# Nanobody designs against bacterial V-type ATP synthase subunit F

Target sequence: MKMRVVGDKLSLQLYQLAGISGESPEEADEIVAAIDRFTAEPEVGVVLVTSSRVSKIGGRFNSYLERKKLPVVLQIPDFYDKQGGTDKIRKYLQKTLGIRM

Starting nanobody, numbered sequentially along the chain: QVQLVESGGGLVQAGDSLRLSCAASGLVSGILVMGWFRQAPGREREFVASINVYSGRTYGTDSVKGRFAISRDNAKNTMYLQMNSLKPEDTAVYYCAALVLLSNGRLELYWGQGTQVTVSS

Modelled complex:
């Protein structure tokens, strides 16, 4: 199962270092297009969308939250905004990067 | 603080090889991952490759797969990017990056100044 990220540029770079592919579109239509492409990919189980990108598409994000099948689309905080904001994803990155605390 | 210094860039012909180095200094004990990004003129900085400091696991973007290899000398805190079969589209400034766990528990991303790689046809 693969993960994809749609996020701000800084968050994307951090996820890329950990081996998670994604895009950093700026405009609302591009953000929706990226999420749609990733949800259509075989083997993708999770699409992460950071808060700064969710806010740009506003209510258009609601349809993704209502999905009843894989992939799951999740809103997460921008990584640098709060280091502990999305504890599960942060812990995943720390574990993937070798932090055993 | 962590300081990152790239070296090994230059002007080469298509098909040539180059080896980039990134030496890390300062408070290096917190480095978790080192990697390379590149930025061609007029384009956004893009991920190239990374290496996990503890496991040695590597990742690389598809466009360089099979041509570039990342490695690290733990004793010297130096990361390398071996670039083979270079193409004109590999022309870019190559930036070293390091993801560091700080003493306050925060993760921080540090960048080098960049080294120019130019591949002529």
């Amino acid at each position: 199962m693969k993960m994809r990220v749609v996020g701000d540029k800084l968050s994307l770079q951090l996820y890329q270092l950990a081996g998670i592919s994604g895009e950093s579109p700026e405009e609302a239509d591009e953000i929706v297009a990226a999420i749609d492409r990733f949800t259509a990919e075989p083997e993708v189980g999770v699409v992460l969308v950071t808060s700064s990108r969710v806010s740009k598409i506003g209510g258009r994000f609601n349809s993704y939250l209502e999905r009843k099948k894989l992939p799951v689309v999740l809103q997460i905080p921008d990584f640098y905004d709060k280091q502990g904001g999305t504890d599960k994803i942060r812990k995943y990155l720390q574990k993937t990067l070798g932090i055993r605390m | 603080q962590v300081q990152l210094v790239e070296s090994g860039g230059g002007l080469v012909q298509a098909g040539d090889s180059l080896r980039l180095s990134c030496a890390a200094s300062g408070l290096v004990s917190g480095i978790l991952v080192m990697g390379w990004f590149r930025q061609a003129p007029g384009r956004e900085r893009e991920f190239v490759a990374s290496i996990n400091v503890y496991s040695g696991r590597t990742y690389g973007t598809d466009s360089v797969k099979g041509r570039f290899a990342i490695s690290r000398d733990n004793a010297k805190n130096t990361m390398y990017l071996q670039m083979n079969s270079l193409k004109p589209e590999d022309t870019a400034v190559y930036y070293c990056a390091a993801l560091v766990l700080l003493s306050n528990g925060r993760l921080e991303l540090y960048w080098g100044q960049g080294t120019q790689v130019t591949v002529s046809s």

All structures and binding changes here are computed predictions, not measurements.

## Design 1

Q: Binder V33 in CDR1 contacts target L17 and L97, and binder L107 in CDR3 contacts target F79. What is the predicted effect of V33L with L107I on binding?

A: Positive, so this becomes the current lead. L33 meets target L17, A18 and I99, while I107 only grazes target I89, L93 and M101. Binder L32 gains target M101 and binder Y54 gains target R100, though binder N52 loses a backbone hydrogen bond to target L97. Leucine's longer reach may help, but the swaps are not separated here.

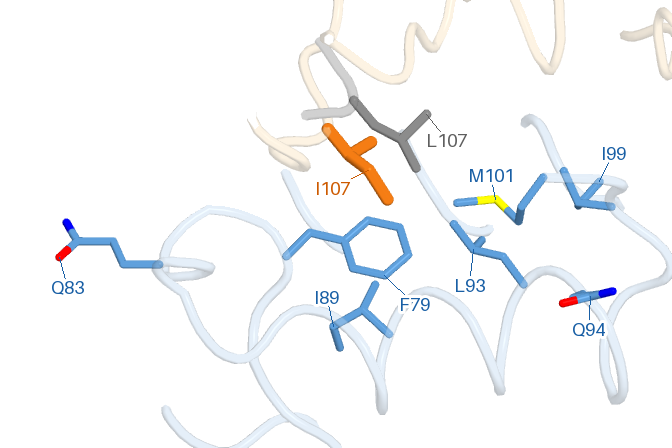
L107I near target F79, I89, L93 and M101, with the old side chain gray, the new one orange and target residues blue. The close-ups each come from a single predicted structure, whose polar contacts are dashed; the text follows the consensus of the predictions, so the two can differ.

## Design 2

Q: Binder N52 in CDR2 brushes target G98 and I99, and binder L109 in CDR3 contacts target L10. Assume N52G and L109F are introduced. Is binding predicted to drop?

A: Yes, sharply, and no reliable complex emerges. Glycine may loosen CDR2, or phenylalanine may crowd the interface.

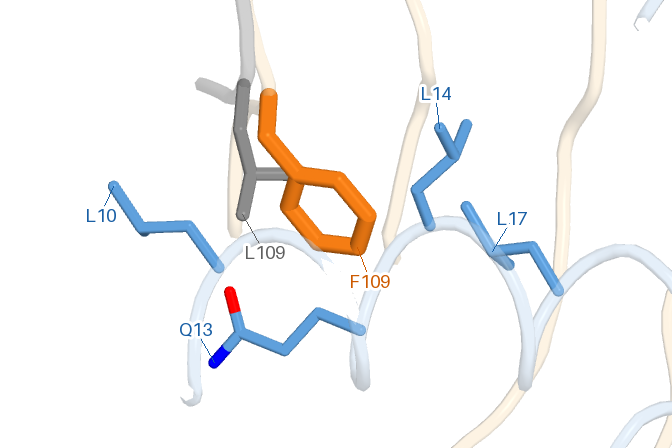
L109F beside target L10, Q13, L14 and L17.

## Design 3

Q: Binder I107 lightly touches target I89, L93 and M101. Is predicted binding impaired by I107T?

A: Yes, severely. T107 only skims target F79, Y80 and T86, and binder Y54 loses target R100. A smaller, polar side chain probably suits these largely hydrophobic surroundings poorly.

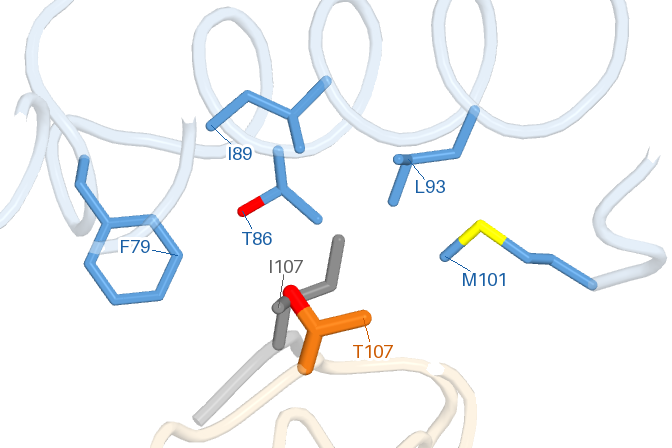
I107T among target F79, T86, I89 and L93.

## Design 4

Q: In CDR2, binder S50 touches target L17 and hydrogen-bonds to its backbone, while binder Y59 lies against target A18 and G19. How do S50T and Y59D together affect predicted binding?

A: Very negatively, leaving the binder's placement uncertain. Threonine's extra methyl could disturb the hydrogen bond, or aspartate could be a poor substitute for the ring.

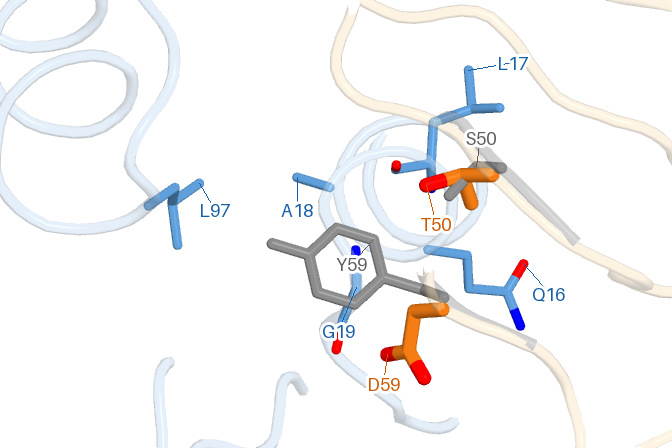
S50T and Y59D laid onto the earlier pose, near target L17, A18 and G19.

## Design 5

Q: Binder Y54 in CDR2 rests on target R100, and binder Y59 on target A18 and G19. Suppose Y54V and Y59S are introduced. Is binding predicted to fall?

A: Yes, steeply, with no dependable arrangement of the chains. Removing two rings probably sacrifices packing surface, though their shares are unknown.

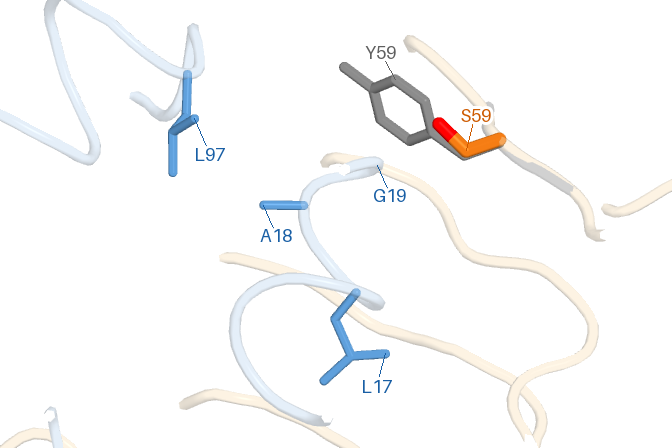
Y59S laid onto the earlier pose, near target A18 and G19.

## Design 6

Q: Binder Y59 covers target A18 and G19. Does Y59V alone impair predicted binding?

A: Yes, it is impaired. V59 keeps target G19 but loses A18, suggesting that valine covers too little of this surface.

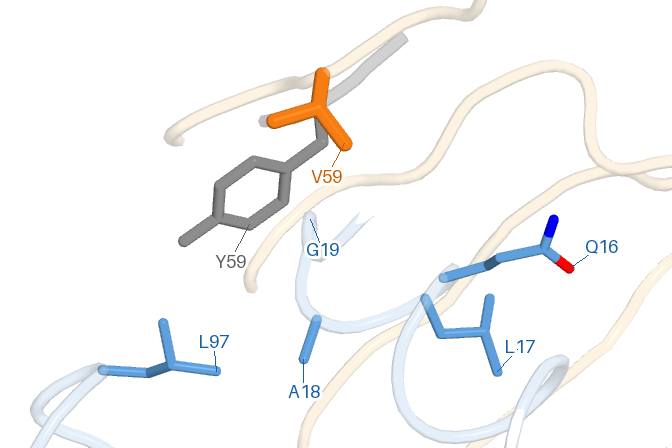
Y59V beside target A18 and G19.

## Design 7

Q: What is the predicted effect on binding of Y59Q, at the same binder position over target A18 and G19?

A: Strongly negative, and the complex cannot be placed reliably. A flexible, polar side chain probably cannot replace a flat ring against these small residues.

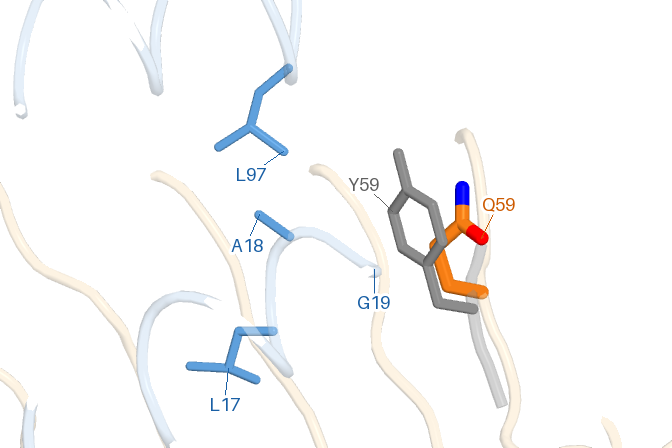
Y59Q near target L17, A18 and G19.

## Design 8

Q: Binder S50 hydrogen-bonds to the backbone of target L17. Assume S50Y is introduced. Is binding predicted to drop?

A: Yes, heavily, with no trustworthy docking. Tyrosine is probably too large for a site where serine already reaches the target backbone.

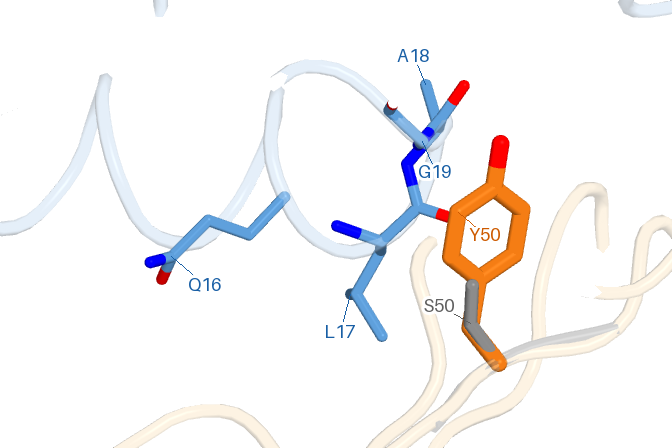
S50Y laid onto the earlier pose, near target Q16, L17 and A18.

## Design 9

Q: Binder L32 in CDR1 contacts target M101. Is predicted binding impaired by L32P?

A: No, it is roughly preserved, and the current lead keeps L32. P32 meets target I99 instead, as does binder N52, while binder I107 gains target T86. These contacts may offset the loss.

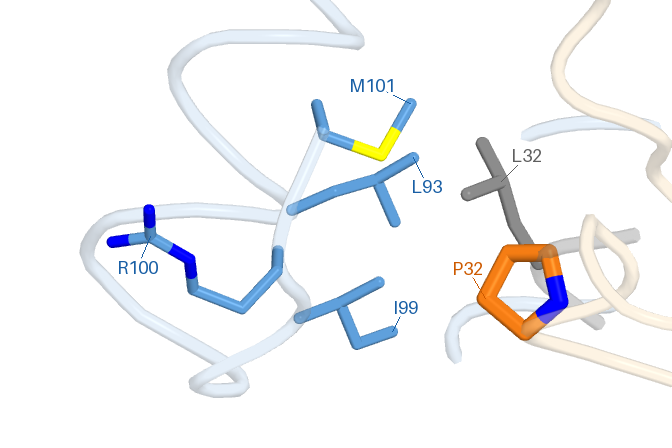
L32P near target I99, R100 and M101.

## Design 10

Q: Binder A97, at the start of CDR3, just reaches target L17. What does A97L do to predicted binding?

A: The effect is strongly negative, and the model finds no convincing complex. A light contact need not mean spare room, and leucine may overfill the site.

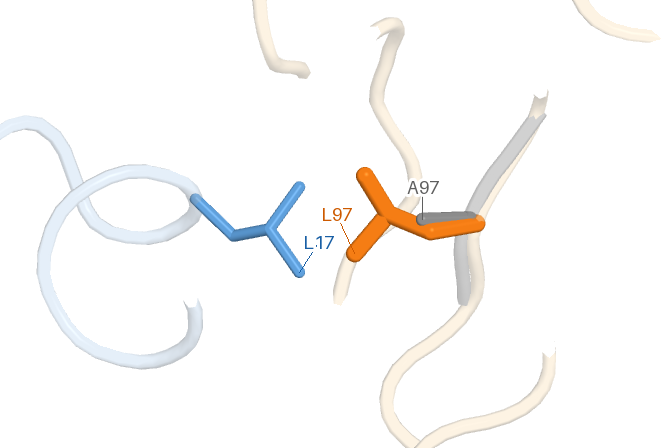
A97L laid onto the earlier pose, beside target L17.

## Design 11

Q: Binder G35 in CDR1 grazes target L17, and binder Y59 contacts target A18 and G19. Suppose G35P and Y59F are introduced. Is binding predicted to fall?

A: Yes, greatly, and the binding geometry becomes uncertain. Proline may distort the strand, since phenylalanine keeps the ring, but the lost hydroxyl could also matter.

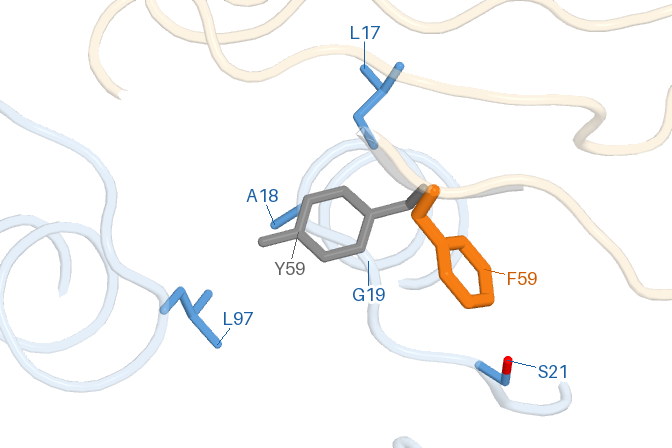
Y59F laid onto the earlier pose, near target A18, G19 and S21.

## Design 12

Q: Binder G105 in CDR3 brushes target T86 and R90. Does G105F impair predicted binding?

A: Yes, severely, with no credible placement. The loop may need glycine's flexibility or lack room for a ring.

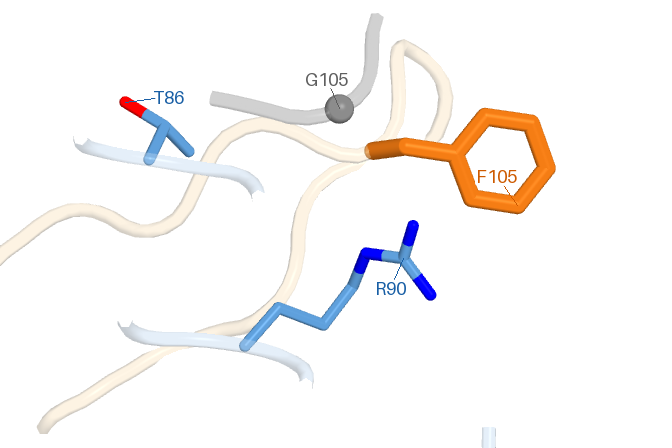
G105F near target T86 and R90.

## Design 13

Q: Binder A97 sits at the edge of target L17. What is the predicted effect of A97K on binding?

A: Very negative, again without a reliable complex. Hydrophobic leucine and charged lysine both fare poorly, so size is the likely shared problem.

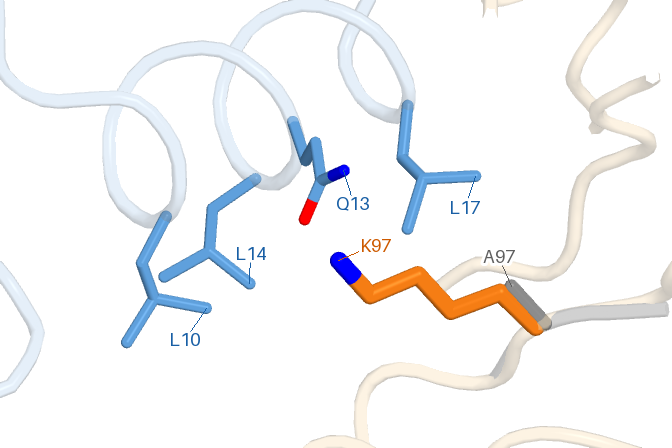
A97K laid onto the earlier pose, near target Q13, L14 and L17.

## Design 14

Q: Binder L99 in CDR3 contacts target L14. Assume L99V is introduced. Is binding predicted to drop?

A: No, it is predicted to rise, and this becomes the current lead. V99 meets both target L14 and L17, while binder Y54 shifts from target R100 to I99. Compact valine may fit more closely against the two leucines.

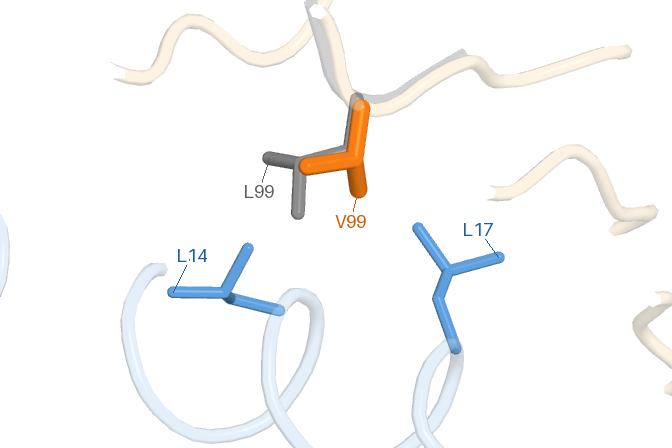
L99V beside target L14 and L17.

## Design 15

Q: In the current lead, binder R106 in CDR3 contacts target T86, and binder I107 contacts target F79 and R90. Is predicted binding impaired by R106G with I107L?

A: No, it is about the same, and neither swap is kept. G106 retains only slight contact with target T86, L107 keeps both partners, and binder Y54 loses target I99. Arginine may be dispensable and leucine adequate, although opposing effects could cancel.

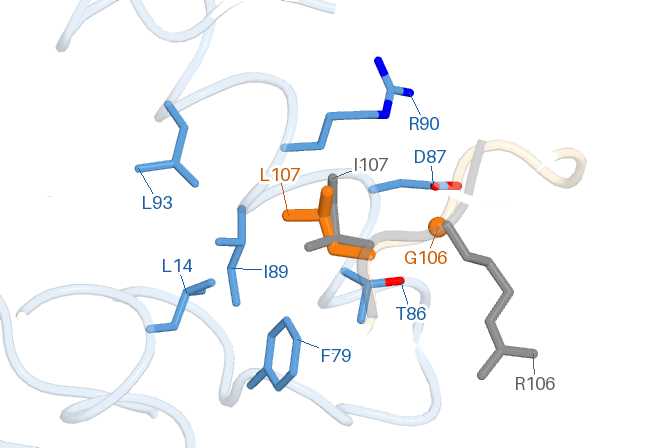
R106G and I107L near target F79, T86 and R90.

## Design 16

Q: Binder N52 now lightly touches target L97 and I99. What is the predicted effect of N52R on binding?

A: Positive, making this the current lead. R52 hydrogen-bonds to the backbones of target A18 and L97 and lies against target I99, while binder Y54 returns from target I99 to R100. Arginine's length and multiple hydrogen-bond donors probably let it bridge two stretches of the target.

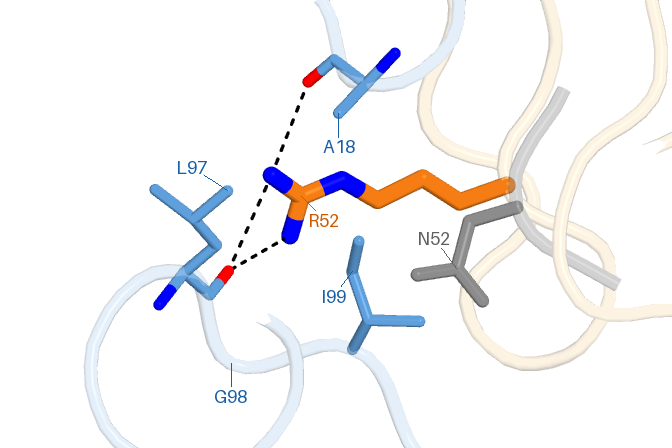
N52R among target A18, L97, G98 and I99.

## Design 17

Q: Binder V99 nestles against target L14 and L17. Suppose V99R is introduced. Is binding predicted to fall?

A: Yes, sharply, and no dependable complex remains. A long, charged side chain probably fits badly on a hydrophobic patch that prefers valine even to leucine.

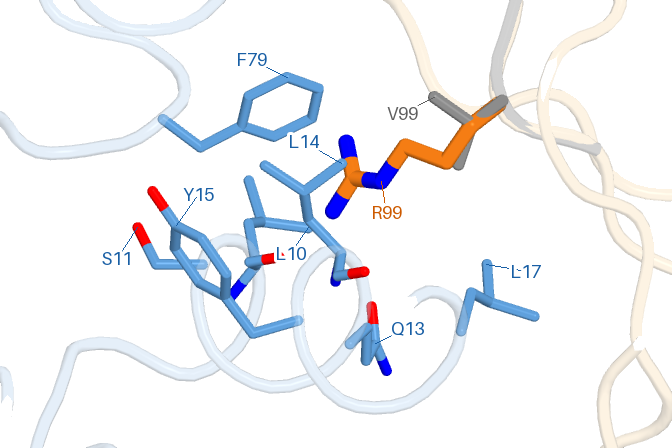
V99R laid onto the earlier pose, near target L14, Y15 and L17.

## Design 18

Q: Binder L33 contacts target L17, A18 and I99. Does restoring valine with L33V impair predicted binding?

A: Yes, severely. V33 meets target L17 and L97 but misses A18 and I99. Binder L32 trades target M101 for L97, and binder R52 gives up its target L97 hydrogen bond and I99 contact, bonding to the backbone of target T96 instead. Leucine thus matters in this background, probably by filling space and positioning its neighbours.

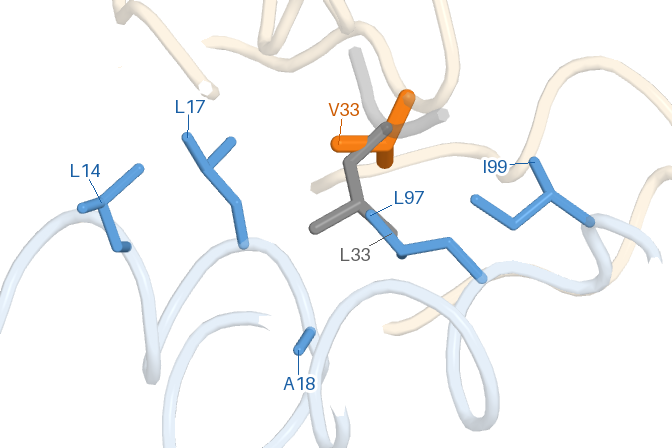
L33V among target L17, A18, L97 and I99.

## What this target wants from a binder

The best overall is design 16, which carries V33L, N52R, L99V and L107I and is predicted to bind far better than the start.

Final sequence: QVQLVESGGGLVQAGDSLRLSCAASGLVSGILLMGWFRQAPGREREFVASIRVYSGRTYGTDSVKGRFAISRDNAKNTMYLQMNSLKPEDTAVYYCAAVVLLSNGRIELYWGQGTQVTVSS

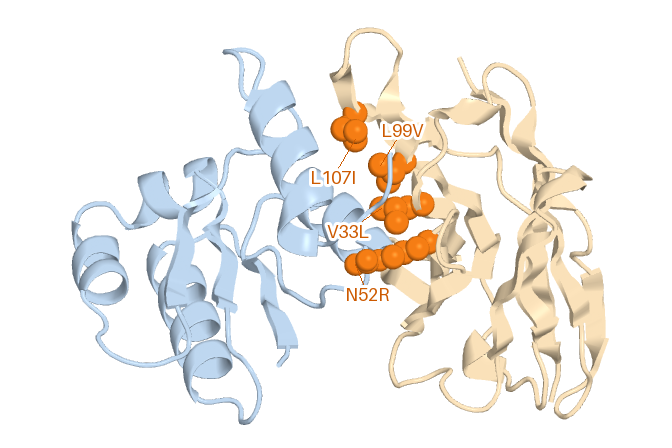
The final complex, with the target pale blue, the binder pale orange and side chains that differ from the start as orange spheres.

The predictions favor close hydrophobic packing around target L17: leucine at binder position 33, valine at 99 and a small residue such as alanine at 97. At binder 107, facing target F79, R90 and L93, they favor isoleucine, with leucine a plausible alternative.

In CDR2 they favor serine at 50 and arginine at 52, both hydrogen-bonding to the target backbone, and tyrosine at 59 over target A18 and G19. The framework also takes part, although no swap tests it: binder F37 and F47 flank target L17, binder W111 meets target Q13, and binder E44 forms a salt bridge with target K9.

Binder position 32, and perhaps 106, appears more forgiving. The predictions disfavor bulk at binder 50, 97 and 105, arginine at 99, threonine at 107, shortening 33 to valine, and giving up the ring at 59.